The target is an ABM domain-containing protein from Actinomycetes.

Its sequence is: MTVTSLLDLHFAADHLEDGPRALRDILADTRAFDGCLGVQVVADVTDPAHVIAVERWESLQHDDAYRAWRAGPGASGLGAYLAEPAVLTRFTDVVSL

Our starting nanobody, numbered sequentially along the chain, is: ELQLVESGGGLVQAGGSLTVSCAASGFPFRYFNMGWSRQAPGKERELVAGITGSGLIKYADTVKGRFTISRDNAKNTLYLQMNSLKPEDTAMYYCARMGGVGGFSLAYAYWGQGTQVTVSG

Computed backbone of the complex, before any changes:
């Protein structure tokens, strides 16, 4: 069952240029990680510092493996660019809707 | 630093066999989708074969049954065994770390510099 993971990010005011560039480099690894079906980045229409990475994964197990990698040897340092901690929320498809 | 270094290309007669290989470094190879693409003069780059971190494999229809992709995660090495080679297989062959939809899209791939395969006869 596919998983949609929303990574909610608020770039710090002094990182509005290099934060998105760092995110681009980070997502290059994400897109190539086993089980990633793709990533789309969307921006808040009222706040350019607020973006969401919309990630799609083949399964919860693939998403879990990616998160475990990022929690250890694959740590990205993204937090240094953020005004507040990233928030991850994970969803599955709702077949009946 | 992410690096992909291809080797093993060369000149081979039609009907012959050749194995090309790719040494990968700068990322944890075993977790990542890998593949081979090729580009002939005047043509667009095309996917030849892909293999996911978990071992799922895809081939282009034009090479299915003749080519075999494999990976050695202990050596961080990707292989393409090419059998029954035809003149139309002549191309620059590129190792790639693959991304995108289904793990095998060329849109987000990182490429090596390529190794030339020339099939005569």
């Amino acid at each position: 069952m596919t998983v949609t993971s929303l990574l909610d990010l608020h770039f710090a005011a002094d990182h509005l240029e290099d934060g998105p560039r760092a995110l681009r480099d980070i997502l290059a690894d994400t897109r190539a990680f086993d089980g990633c079906l793709g990533v789309q980045v969307v921006a808040d229409v009222t706040d350019p510092a607020h973006v969401i990475a919309v990630e799609r994964w083949e399964s919860l197990q693939h998403d879990d493996a990616y998160r475990a990698w990022r929690a250890g040897p694959g740590a990205s340092g993204l937090g240094a660019y953020l005004a507040e901690p990233a928030v991850l929320t994970r969803f599955t498809d709702v077949v009946s809707l | 630093e992410l690096q992909l270094v291809e080797s093993g290309g060369g000149l081979v007669q039609a009907g012959g066999s050749l194995t090309v290989s790719c040494a990968a470094s700068g990322f944890p190879f075993r977790y990542f989708n890998m593949g081979w693409s090729r580009q002939a003069p005047g043509k667009e780059r095309e996917l030849v074969a892909g293999i996911t971190g978990s071992g799922l494999i895809k081939y282009a229809d034009t090479v299915k049954g003749r080519f075999t992709i494999s990976r050695d995660n202990a050596k961080n090495t990707l292989y393409l065994q090419m059998n029954s080679l035809k003149p139309e297989d002549t191309a620059m062959y590129y190792c790639a770390r693959m991304g995108g939809v289904g793990g095998f899209s060329l849109a987000y791939a990182y490429w090596g510099q390529g190794t030339q395969v020339t099939v005569s006869g």

Every structure and outcome here comes from comparing computed predictions, and none is measured.

Versus the starting design, our first reference, a variant with glycine in place of Thr52 in CDR2 is predicted to bind about equally well. The start has no reliable placement on the target, so we cannot say what the threonine touches. The glycine only grazes the target's Asp34, and we keep Thr52.

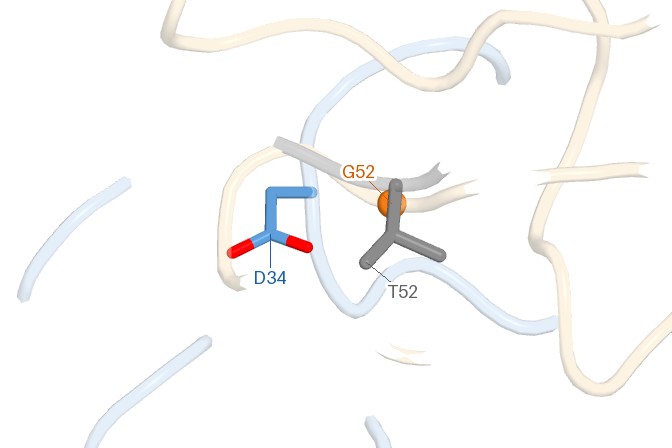
Glycine in place of Thr52 is shown beside target Asp34, with the old side chain in gray, the new residue in orange and the target in blue. These views use one predicted model apiece and draw its polar contacts as dashes; the description keeps to bonds found in a majority of the models.

If the binder is given glutamate in place of Tyr108, in CDR3, it is expected to bind worse. An aromatic ring gives way to a negative charge, but neither design settles into a clear position, so contacts cannot explain the loss. Tyr108 stays.

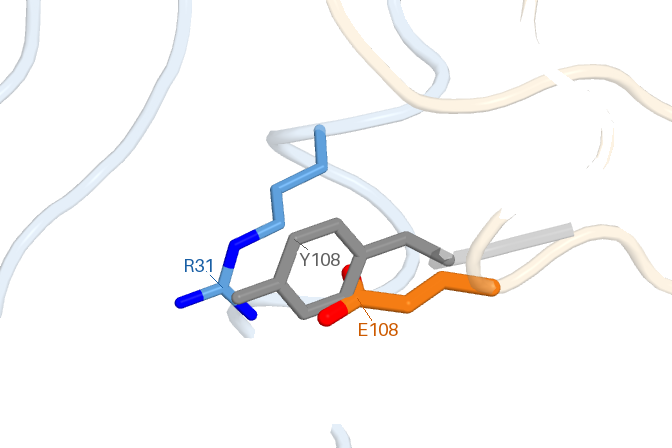
Glutamate in place of Tyr108 is shown with target Arg31.

The variant with isoleucine in place of Asn33, in CDR1, looks like a worse binder than the reference in the prediction. Isoleucine is branched and has no side-chain hydrogen bonding, either of which might matter, though neither design docks clearly enough to tell. We keep the asparagine.

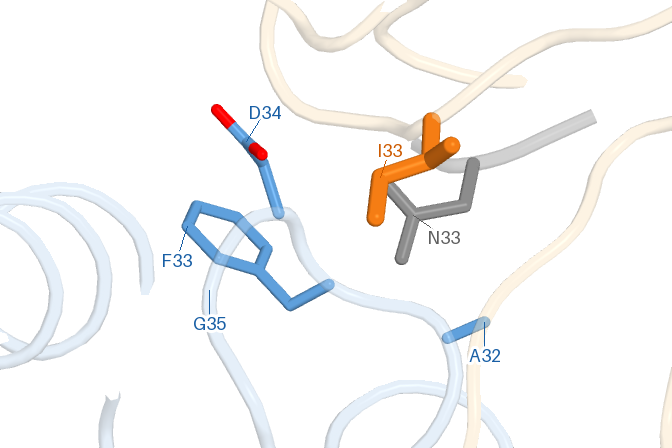
Isoleucine in place of Asn33 is shown with target Ala32, Phe33, Asp34 and Gly35.

Versus the reference, leucine in place of Met98, in CDR3, is predicted to bind better. The nanobody now takes a definite position, with the leucine just brushing the target's Arg31 and Ala32. Such light contact hardly explains the gain; perhaps the less flexible side chain helps shape the loop. This variant becomes the reference.

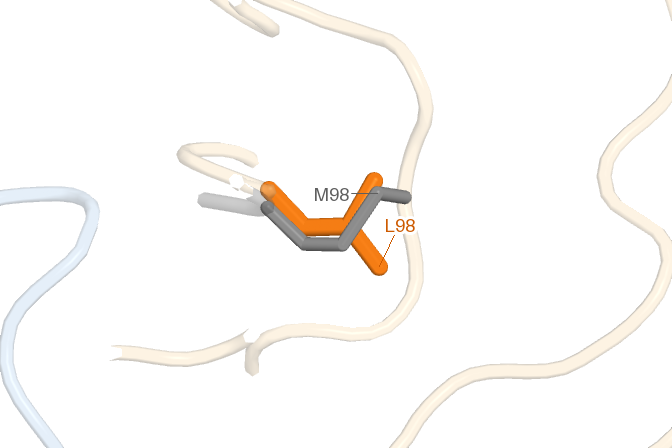
Leucine in place of Met98 is shown in close-up.

Give this binder asparagine in place of Arg97, also in CDR3, and it is predicted to bind far worse. The arginine forms a salt bridge with the target's Asp29 and rests against its Ala32. Asparagine is shorter and uncharged, and losing that pairing plausibly explains why the variant has no dependable placement. Arg97 stays.

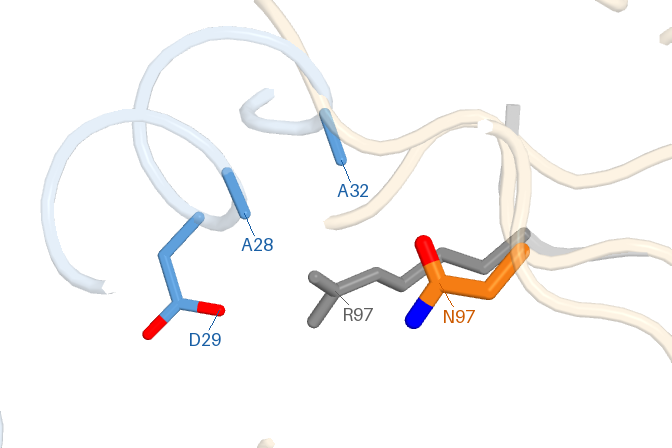
Asparagine in place of Arg97 is laid onto the reference pose, with target Ala28, Asp29 and Ala32.

The variant with threonine in place of Tyr31, in CDR1, is modelled as a far worse binder than the reference. The tyrosine lies against the target's Phe33 and Trp69, while its backbone hydrogen bonds to that of target Asp34. With threonine, the docking becomes uncertain, probably because it has no broad, flat face to cover those aromatic rings. We keep Tyr31.

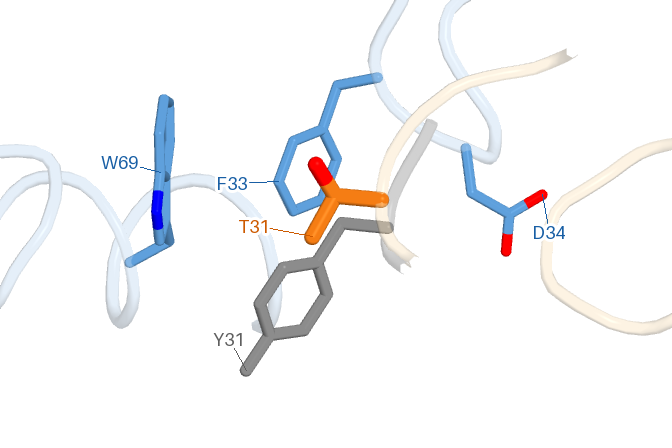
Threonine in place of Tyr31 is laid onto the reference pose, with target Phe33, Asp34 and Trp69.

Against the reference, phenylalanine in place of Leu98 is expected to bind far worse. Leucine only skims the target's Arg31 and Ala32, yet with phenylalanine no clear binding position remains. Methionine, leucine and phenylalanine are all hydrophobic, so the preference at this CDR3 position seems to concern size and shape. Leu98 stays.

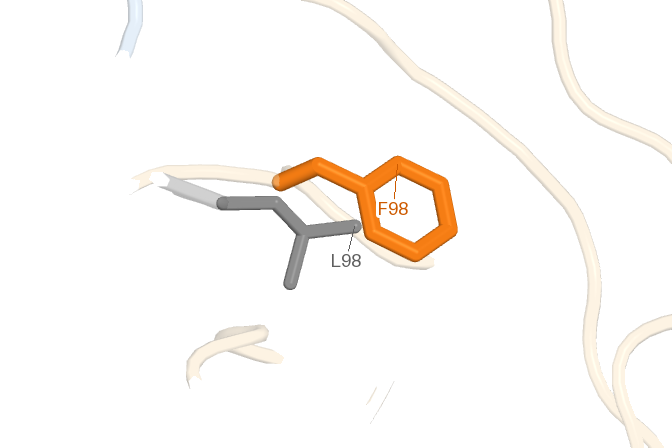
Phenylalanine in place of Leu98 is shown in close-up.

If the binder gets leucine in place of Asn33, it is predicted to bind far worse. In the current reference, this CDR1 asparagine hydrogen bonds to the backbone of target Ala32 through both its own backbone and its side chain. Leucine is similar in size but cannot make the side-chain bond, which may be why it, like isoleucine, yields no settled complex. The reference stands.

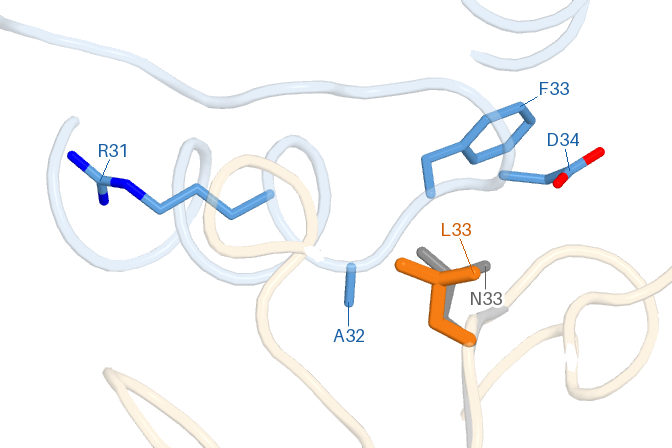
Leucine in place of Asn33 is laid onto the reference pose, with target Arg31, Ala32, Phe33 and Asp34.

The variant with aspartate in place of Tyr108 looks, by computation, like a far worse binder than the reference. This CDR3 tyrosine leans on the target's Arg31. You might expect an acid to suit an arginine, but the aspartate variant cannot be placed reliably. Glutamate also fares worse, suggesting that the broad ring matters more than an opposite charge, and Tyr108 remains.

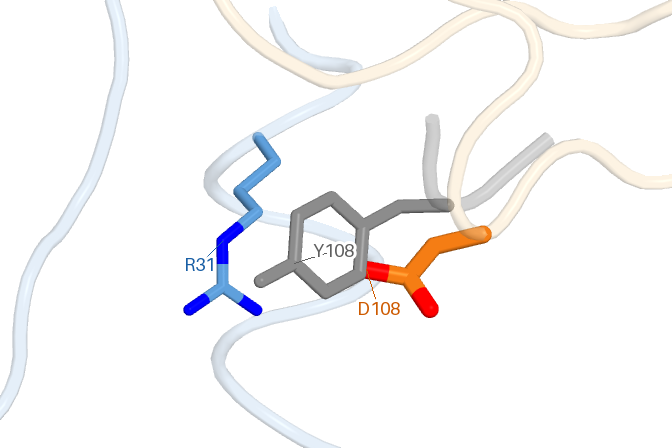
Aspartate in place of Tyr108 is shown with target Arg31.

Versus the reference, alanine in place of Val101, in CDR3, is predicted to bind better. Valine makes only glancing contact with the target's Leu37, and alanine has no consistent partner on the target. No new contact accounts for the gain, though a smaller side chain may let the loop sit more easily. We carry Ala101 forward alongside Leu98.

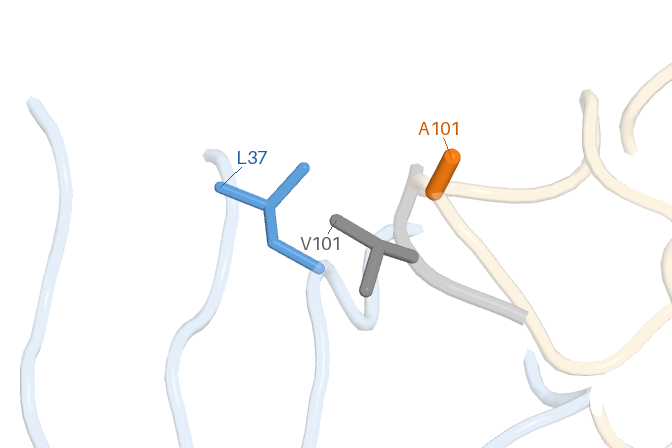
Alanine in place of Val101 is shown with target Leu37.

Given serine in place of Leu56, in CDR2, the binder is expected to bind better. Neither residue stays in touch with the target, so the contacts offer no explanation. A small polar side chain might simply suit this part of the loop better than a greasy one. Ser56 joins the reference.

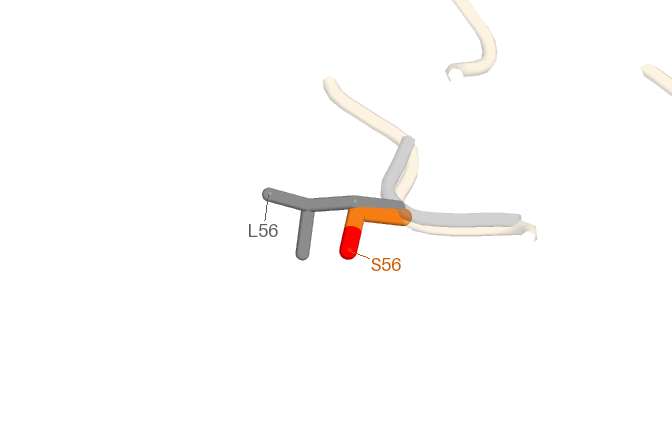
Serine in place of Leu56 is shown in close-up.

The variant with threonine in place of Gly99, in CDR3, is modelled as a worse binder than the reference. Glycine lightly touches the target's Arg31 and Ala32, whereas threonine sits firmly against that arginine. Closer contact need not help: the loop may need glycine's backbone freedom or its lack of bulk. We keep Gly99.

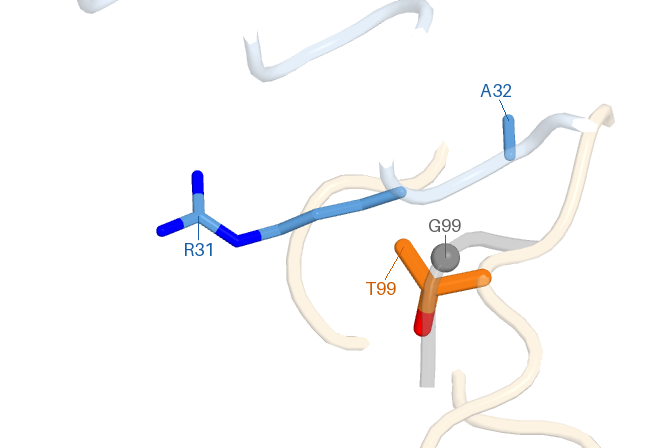
Threonine in place of Gly99 is shown with target Arg31 and Ala32.

Compared with the reference, aspartate in place of Asn33 is predicted to bind far worse. Where asparagine holds the backbone of target Ala32, aspartate leaves the nanobody without a clear position. The two have nearly the same shape, but aspartate is charged and lacks the amide's hydrogen bond donor, which the target's backbone carbonyl presumably needs. Asn33 stays.

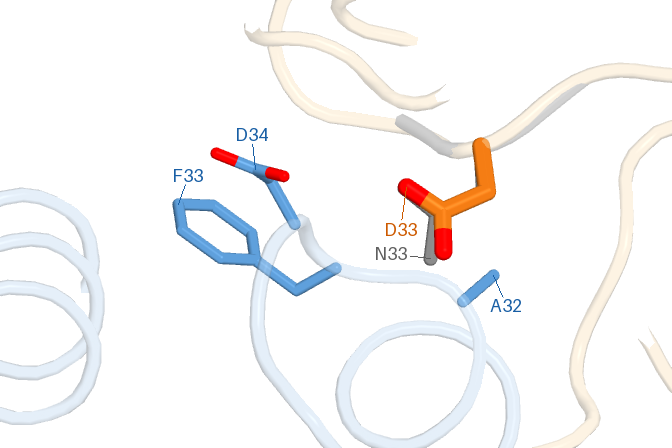
Aspartate in place of Asn33 is laid onto the reference pose, with target Ala32, Phe33 and Asp34.

If the binder is given tryptophan in place of Phe32, in CDR1, it is expected to bind far worse. The phenylalanine nestles among the target's Asp29, Ala32, Phe33 and Trp69. Tryptophan produces no trustworthy fit, probably because its larger ring system overfills that space. We keep Phe32.

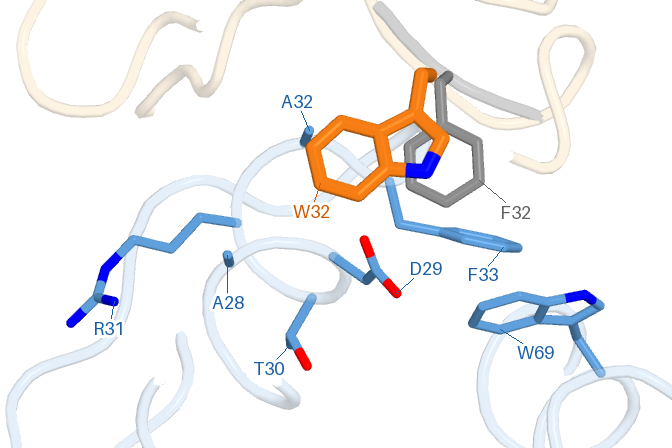
Tryptophan in place of Phe32 is laid onto the reference pose, with target residues including Asp29, Ala32, Phe33 and Trp69.

The variant with histidine in place of Asn33 looks like a far worse binder than the reference in the prediction. Histidine keeps the bond between backbones at target Ala32, presses against the target's Ala32, Phe33 and Asp34, and hydrogen bonds to the backbone of its Phe33 and Gly35. What disappears is the side-chain bond to Ala32. Together with the other changes here, this suggests that the position needs a donor with asparagine's particular reach, and Asn33 is retained.

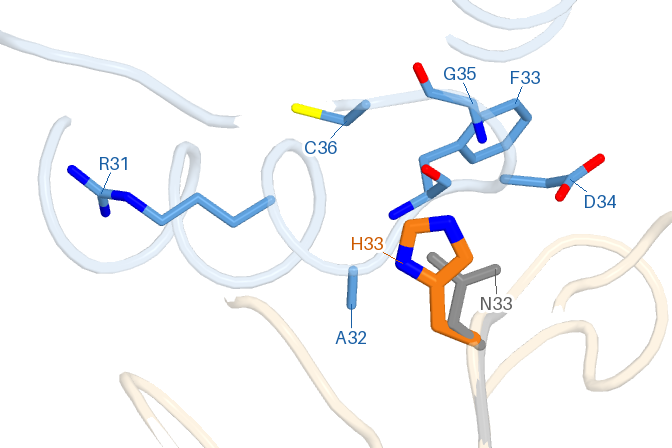
Histidine in place of Asn33 is shown with the target stretch from Arg31 to Cys36.

Versus the reference, lysine in place of Tyr31 is predicted to bind far worse. This CDR1 tyrosine covers the target's Phe33 and Trp69 and shares a backbone hydrogen bond with target Asp34, whereas the lysine variant finds no definite position. Lysine is long, flexible and charged, and threonine is short and neutral, so the large loss with both suggests that the aromatic ring is what counts. We keep Tyr31.

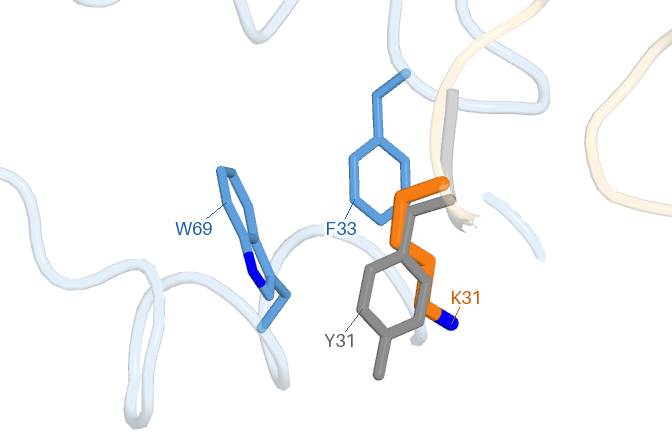
Lysine in place of Tyr31 is laid onto the reference pose, with target Phe33 and Trp69.

The best design overall therefore has leucine in place of Met98, alanine in place of Val101 and serine in place of Leu56. It is predicted to bind far better than the start, although its modelled interface is only moderately certain.

Its sequence is: ELQLVESGGGLVQAGGSLTVSCAASGFPFRYFNMGWSRQAPGKERELVAGITGSGSIKYADTVKGRFTISRDNAKNTLYLQMNSLKPEDTAMYYCARLGGAGGFSLAYAYWGQGTQVTVSG

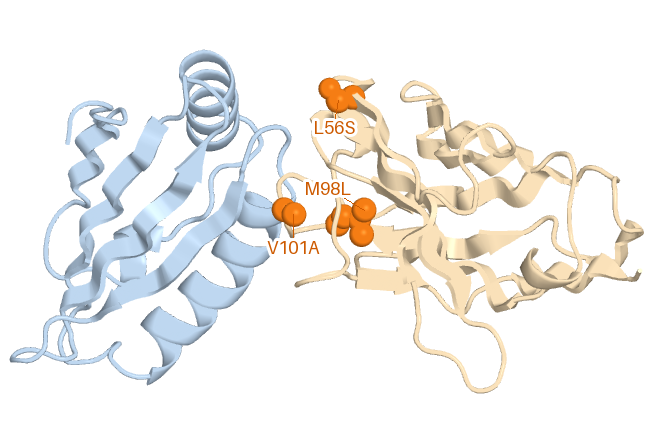
The whole final complex is shown with the target in pale blue, the binder in pale orange and the side chains that differ from the start as orange spheres.

So what does this target want from a binder? The predictions favor a CDR1 with aromatic rings at Tyr31 and Phe32 to cover the target's Phe33 and Trp69, with the binder's Pro28 also resting on that tryptophan. They favor a neutral amide at Asn33 to bond with the backbone of target Ala32. In CDR3, they favor the long, positive Arg97, which pairs with target Asp29 and bonds to the backbone of target Ala28, and the ring of Tyr108 against target Arg31. Ser54 in CDR2 adds hydrogen bonding to target Asp34, though no variant tests it.

Around that core, the predictions favor leucine at binder position 98 and small residues at 56, 99 and 101, for reasons the contacts leave open. They argue against extra bulk at binder positions 32, 98 and 99, acids at 108, shortening and neutralizing Arg97, giving up the ring of Tyr31, and trading Asn33 even for a close look-alike.